# Mutating a minibinder against the hydrogenase maturation factor HypA

Target, HypA from Alphaproteobacteria: MHELTICANLIELLDGERRRRGFRTVKRLRLEIGRFSCLDPEALRFAFEISSRDTFLHAAALEIERPPGRATCLDCGAAVEVESRLDACPHCGGVRLDPTGGDRMRLIEMEVR

Starting binder, 68 residues: QLNTPDSRIIFLFIRLREDGKVSPAINYLLIHKGKPYVYDPGEDTDDPEIIEKNEKKFLEWAKSIVAQ

This is the structural model for those sequences.
Amino acid sequence: MHELTICANLIELLDGERRRRGFRTVKRLRLEIGRFSCLDPEALRFAFEISSRDTFLHAAALEIERPPGRATCLDCGAAVEVESRLDACPHCGGVRLDPTGGDRMRLIEMEVR
Amino acid sequence: QLNTPDSRIIFLFIRLREDGKVSPAINYLLIHKGKPYVYDPGEDTDDPEIIEKNEKKFLEWAKSIVAQ
């Protein structure tokens, strides 16, 4: 998975929204990159800044949030939030975590003009 | 078989903010083997029940593409 490929496809999809809705420029984007996703937020930010330069997204502020990884501990049954798939259960110290969320990339807000 | 090295799901639940007004803008994107697949649920809504149903439909559709 390449960050430039993700950015190119995202920009093209958002350009479709621009044409459909008639806005001209984007002031701000809010993006969620979950802690359990395989995406590097710094690499994605850099790819977006390069890819957006000559588009209607030029100078748009990119805000990135990092929702925690969510899992069910198979040792104690607790629903837990962790920062890494390698973390131990914060409730019991067990190492068997079954992921339940926090693995998605989402564009959650776009402020336009 | 989603969110693998060959497949990435991006859920686009956009709160579109224009002149202080907020409206929903919903799209779903699958990138599979470098190719984009856009799923348009046909409506923009903030009704959580409809959003959940459409997300499930998208995921089943995405799985069918990856299985080809």

The binder's first strand pairs with the target strand running from Met105 to Val112. Its second and third strands cover a target helix bearing Ile6, Asn9, Leu13 and Glu17, while its own helix reaches the target's Arg104 and Arg106.

Every structure here is modelled, and each effect reflects a computed assessment of the interface rather than a measurement. Each trial is compared with the parent sequence, the best design up to that point.

## Trial 1: N27K

N27K, in the binder's second strand, is predicted to improve binding. Asn27 lies against the target's Leu13 and hydrogen-bonds to its Glu17. Lysine keeps the Leu13 contact and forms a salt bridge with Glu17. This charge pairing probably outweighs repulsion from the target's nearby Arg20 and Arg21. Lys27 joins the parent sequence.

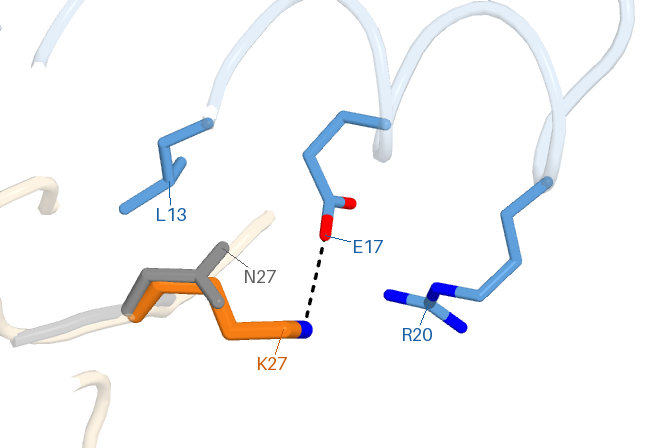
N27K near the target's Leu13, Glu17 and Arg20, with the old side chain gray, the new one orange and target residues blue. Here and below, any dashes link polar atoms that lie close in one sampled model; only those that persist from model to model count as bonds in the text.

## Trial 2: F13P

F13P, in the first strand, scores above the parent sequence. Phe13 makes a backbone hydrogen bond with the target's Leu107. Proline, which has no amide hydrogen, loses that bond and rests against the target's Arg106. Its rigid ring may favor the bound shape of the strand. The mutation is carried forward.

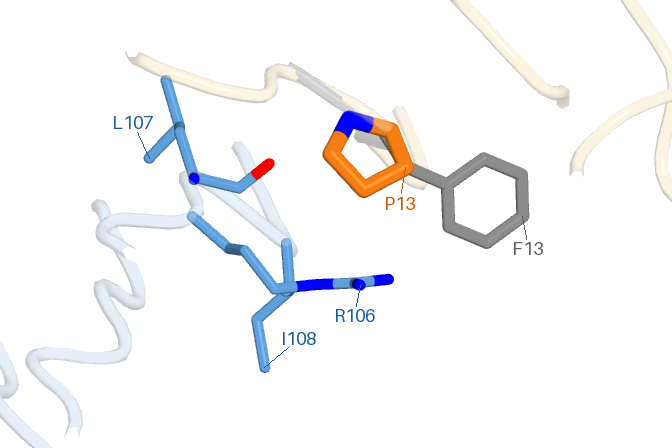
F13P beside the target's Arg106, Leu107 and Ile108.

## Trial 3: E18P

E18P is predicted to be strongly deleterious. Both glutamate and proline touch the target's Val112, so the contacts leave the drop unexplained. Proline may strain this end of the first strand. Glu18 stays.

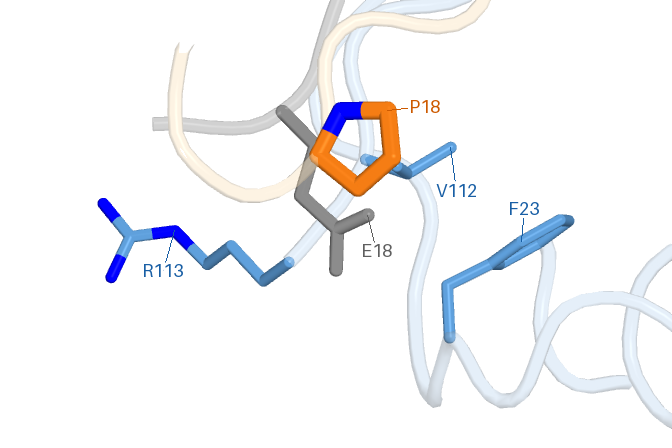
E18P with the target's Phe23, Val112 and Arg113.

## Trial 4: L29I

With L29I, predicted binding is greatly reduced. Leu29, in the second strand, sits against the target's Asn9 and Leu13, whereas isoleucine only grazes Asn9. Branching closer to the backbone seems to fit this helix face poorly. Leu29 is retained.

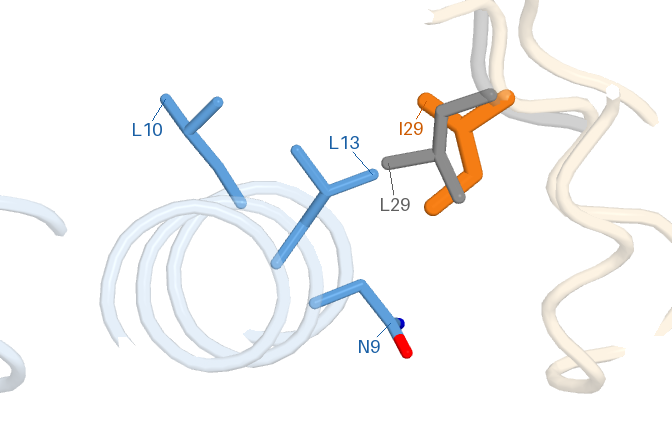
L29I facing the target's Asn9, Leu10 and Leu13.

## Trial 5: E55D

E55D, in the binder's helix, is predicted to be beneficial. Glu55 forms salt bridges with the target's Arg104 and Arg106, and the shorter aspartate pairs with Arg104 alone. The contacts offer no clear reason for the gain. The parent sequence now carries Lys27, Pro13 and Asp55.

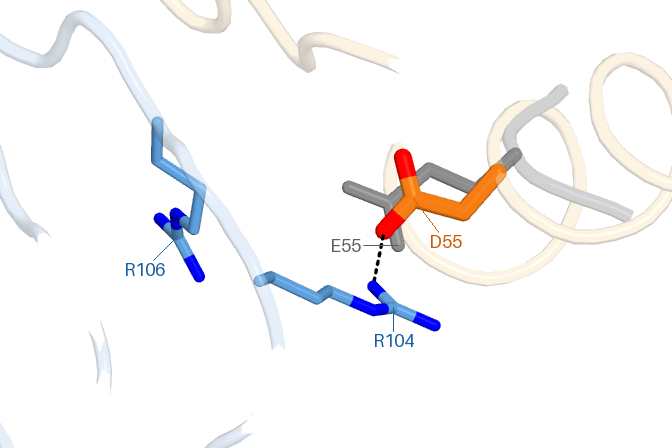
E55D next to the target's Arg104 and Arg106.

## Trial 6: Y28F

Y28F scores far below the parent sequence. Tyr28, in the second strand, only brushes the target's Leu13, and phenylalanine makes no consistent contact. Elsewhere, the binder's Arg8, Phe11 and Leu12 lose contacts, so the hydroxyl may help indirectly by supporting the binder's sheet. Tyr28 stays.

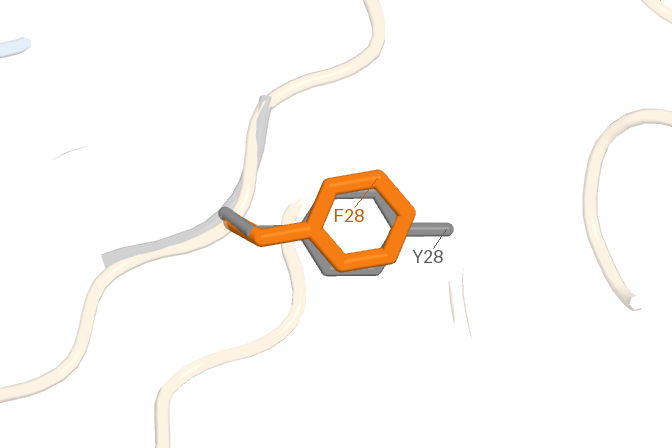
Close-up of Y28F, with no target residue near enough to be drawn.

## Trial 7: R17E

Predicted binding is essentially unchanged by R17E, in the first strand. Arg17 pairs with the target's Glu109 but lies near its Arg28. Glutamate pairs with Arg28 but lies near the target's Glu111. Both keep backbone hydrogen bonds to the target's Met110 and Val112. Either charge meets attraction and repulsion, which plausibly explains the tie. The parent sequence keeps Arg17.

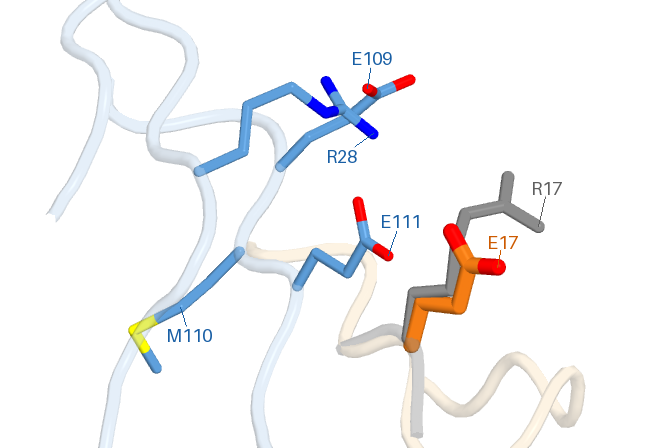
R17E among the target's Arg28, Glu109, Met110 and Glu111.

## Trial 8: I10V

I10V is predicted to impair binding substantially. Both side chains touch the target's Met105 from the first strand, but with valine the binder's Arg8 loses its contacts with the target's Met1 and Ser37. Removing a methyl group may loosen this corner of the interface. Ile10 is kept.

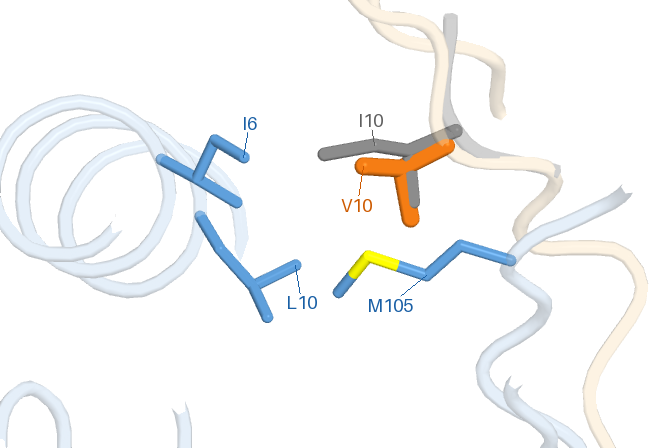
I10V near the target's Ile6, Leu10 and Met105.

## Trial 9: F11Y

F11Y is predicted to be neutral. Either ring lies against the target's Arg104 and Arg106, and the backbone hydrogen bonds to its Met105 and Leu107 persist. The added hydroxyl appears to be tolerated at this polar spot without finding a target partner. Phe11 remains.

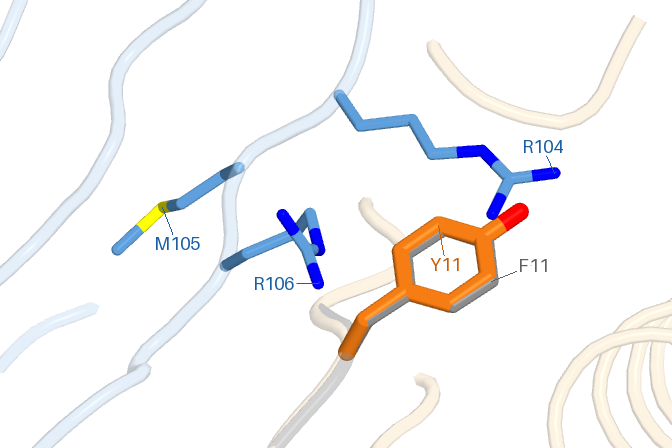
F11Y alongside the target's Arg104, Met105 and Arg106.

## Trial 10: L29Y

L29Y scores far below the parent sequence. Leucine contacts the target's Asn9 and Leu13, but the tyrosine variant cannot be placed reliably, so its contacts are unknown. Together with L29I, this suggests a space suited to leucine's particular size and shape. Leu29 stays.

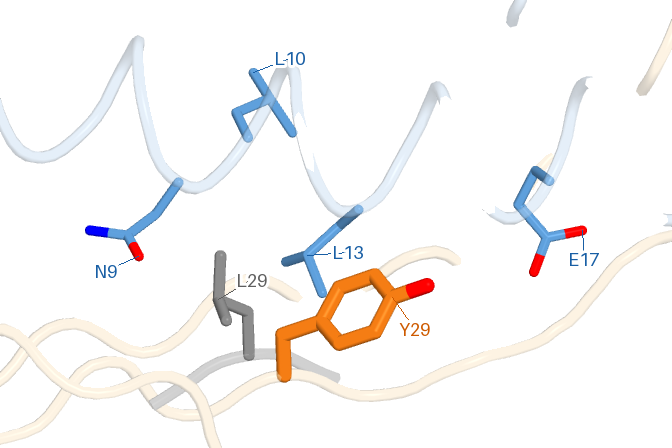
L29Y with the target's Asn9, Leu10, Leu13 and Glu17.

## Trial 11: I31L

Predicted binding falls sharply with I31L, in the second strand. Ile31 touches the target's Met1, Ile6 and Asn9. Leucine keeps Ile6 and Asn9 but loses Met1, as does the binder's Arg8. Isoleucine's shape probably fits better against the target's N-terminus, and it is retained.

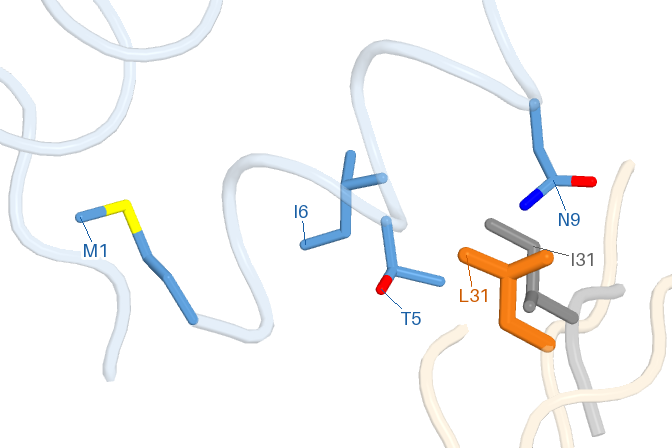
I31L by the target's Met1, Thr5, Ile6 and Asn9.

## Trial 12: L16F

L16F, in the first strand, scores about level with the parent sequence. Leu16 contacts the target's Met110 and Val112. Phenylalanine keeps Met110 and trades Val112 for the target's Glu17, Arg21 and Phe23. There seems to be room for a ring, with gains and losses cancelling. Leu16 remains.

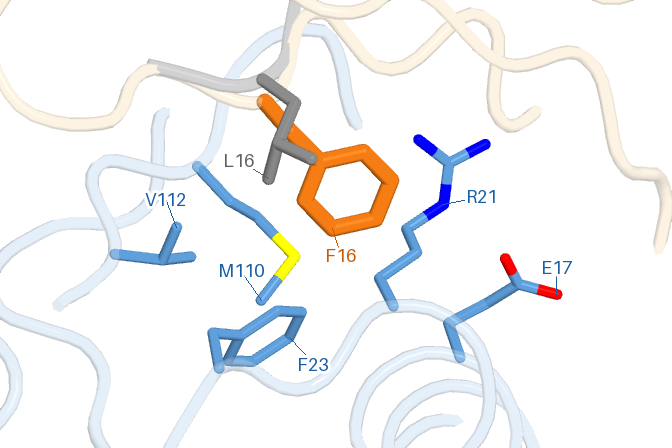
L16F amid the target's Glu17, Arg21, Phe23, Met110 and Val112.

## Trial 13: R8N

R8N is predicted to be highly deleterious. From the first strand, Arg8 lies along the target's Met1, Ile6 and Leu39 and hydrogen-bonds to the backbone of its Ser37. Asparagine keeps only Ile6, and is likely too short to supply both the nonpolar surface and the distant hydrogen bond. Arg8 is kept.

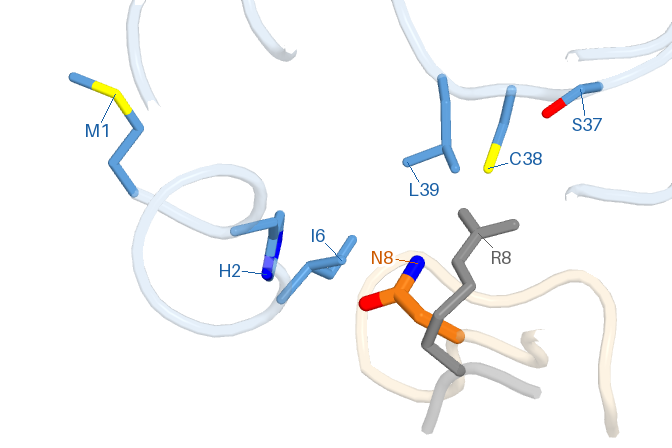
R8N near the target's Met1, Ile6, Ser37 and Leu39.

## Trial 14: L16V

L16V is predicted to impair binding markedly. Valine touches the target's Arg21 and Val112 but loses Met110, which leucine and phenylalanine both reach. That lost hydrophobic contact is a plausible cause, and new polar contacts with the target's Arg20 and Arg21 do not compensate. Leu16 stays.

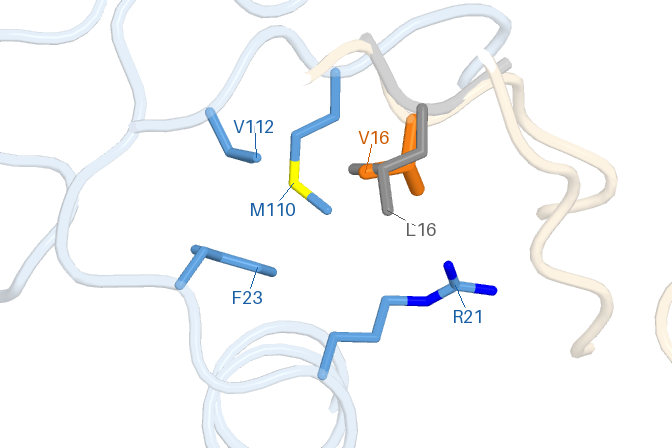
L16V with the target's Arg21, Phe23, Met110 and Val112.

## Trial 15: I14T

I14T greatly reduces predicted binding. Ile14, in the first strand, meets the target's Leu107, Glu109 and Met110. Threonine adds a hydrogen bond to the Leu107 backbone but loses Met110. As at position 16, nonpolar reach to this methionine appears to matter. Ile14 is retained.

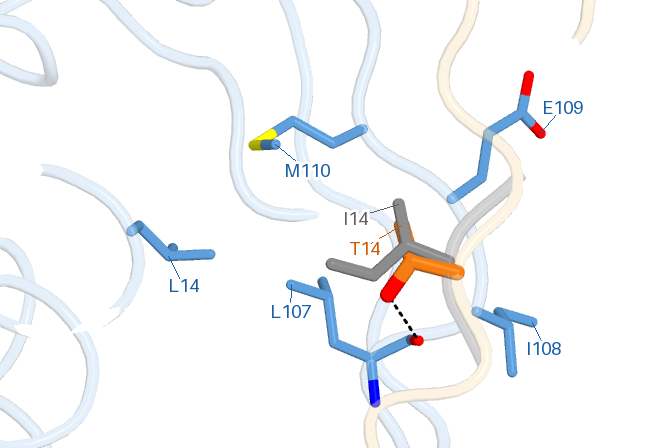
I14T near the target's Leu14, Leu107, Glu109 and Met110.

## Trial 16: R15L

R15L scores far below the parent sequence. Both residues make the same backbone hydrogen bonds from the first strand to the target's Ile108 and Met110, so local contacts do not account for the loss. The binder's Arg8 parts from the target's Met1 and Ser37, though it also does so with the neutral L16F. Arg15 stays.

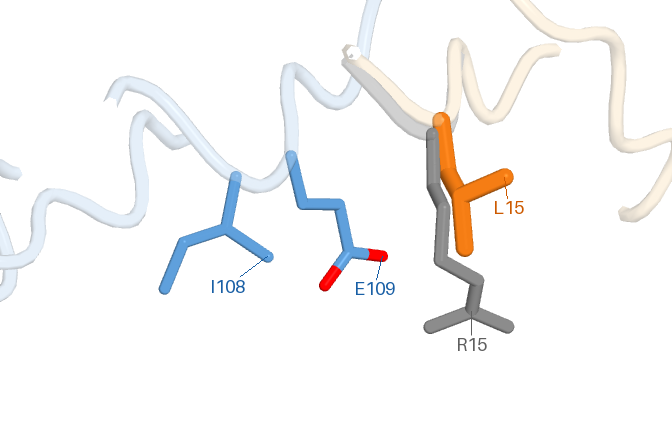
R15L beside the target's Ile108 and Glu109.

## The resulting design

The best design combines N27K, F13P and E55D. It scores far above the starting binder, and its interface is predicted with confidence.

Final sequence: QLNTPDSRIIFLPIRLREDGKVSPAIKYLLIHKGKPYVYDPGEDTDDPEIIEKNDKKFLEWAKSIVAQ

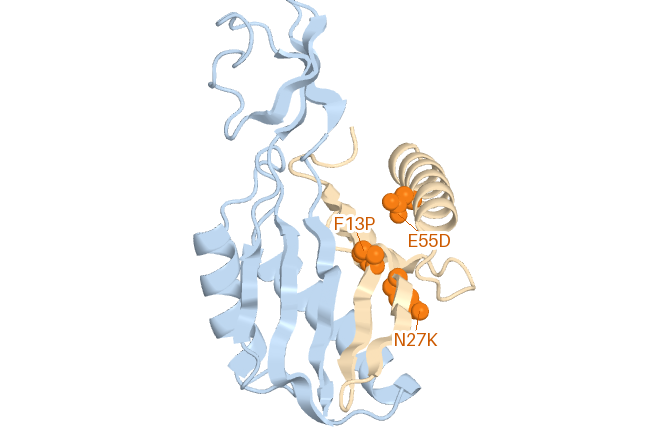
The whole final complex, with the target pale blue, the binder pale orange and side chains that differ from the start as orange spheres.

## What this target wants from a binder

The predictions favor a strand that pairs with the target's Met105 to Val112 through the backbone of binder positions 11, 15 and 17. Along it, they favor hydrophobic side chains with enough reach: isoleucine at 10 against the target's Met105, and isoleucine at 14 and leucine or phenylalanine at 16 against its Met110. Position 11 accepts phenylalanine or tyrosine, and position 17 either charge.

Against the target's helix and N-terminus, the models prefer the binder's Leu29 and Ile31, with a long Arg8 reaching the target's Ser37 backbone. Favored charges are lysine at 27, opposite the target's Glu17, and aspartate at 55, opposite its Arg104. Proline is favored at 13 but strongly disfavored at 18.

The predictions argue against shortening the side chains at binder positions 8, 10, 14 and 16, or interchanging leucine and isoleucine at 29 and 31. They also disfavor tyrosine at 29, phenylalanine at 28 and leucine at 15, even though the binder's Tyr28 and Arg15 side chains make little direct contact with the target.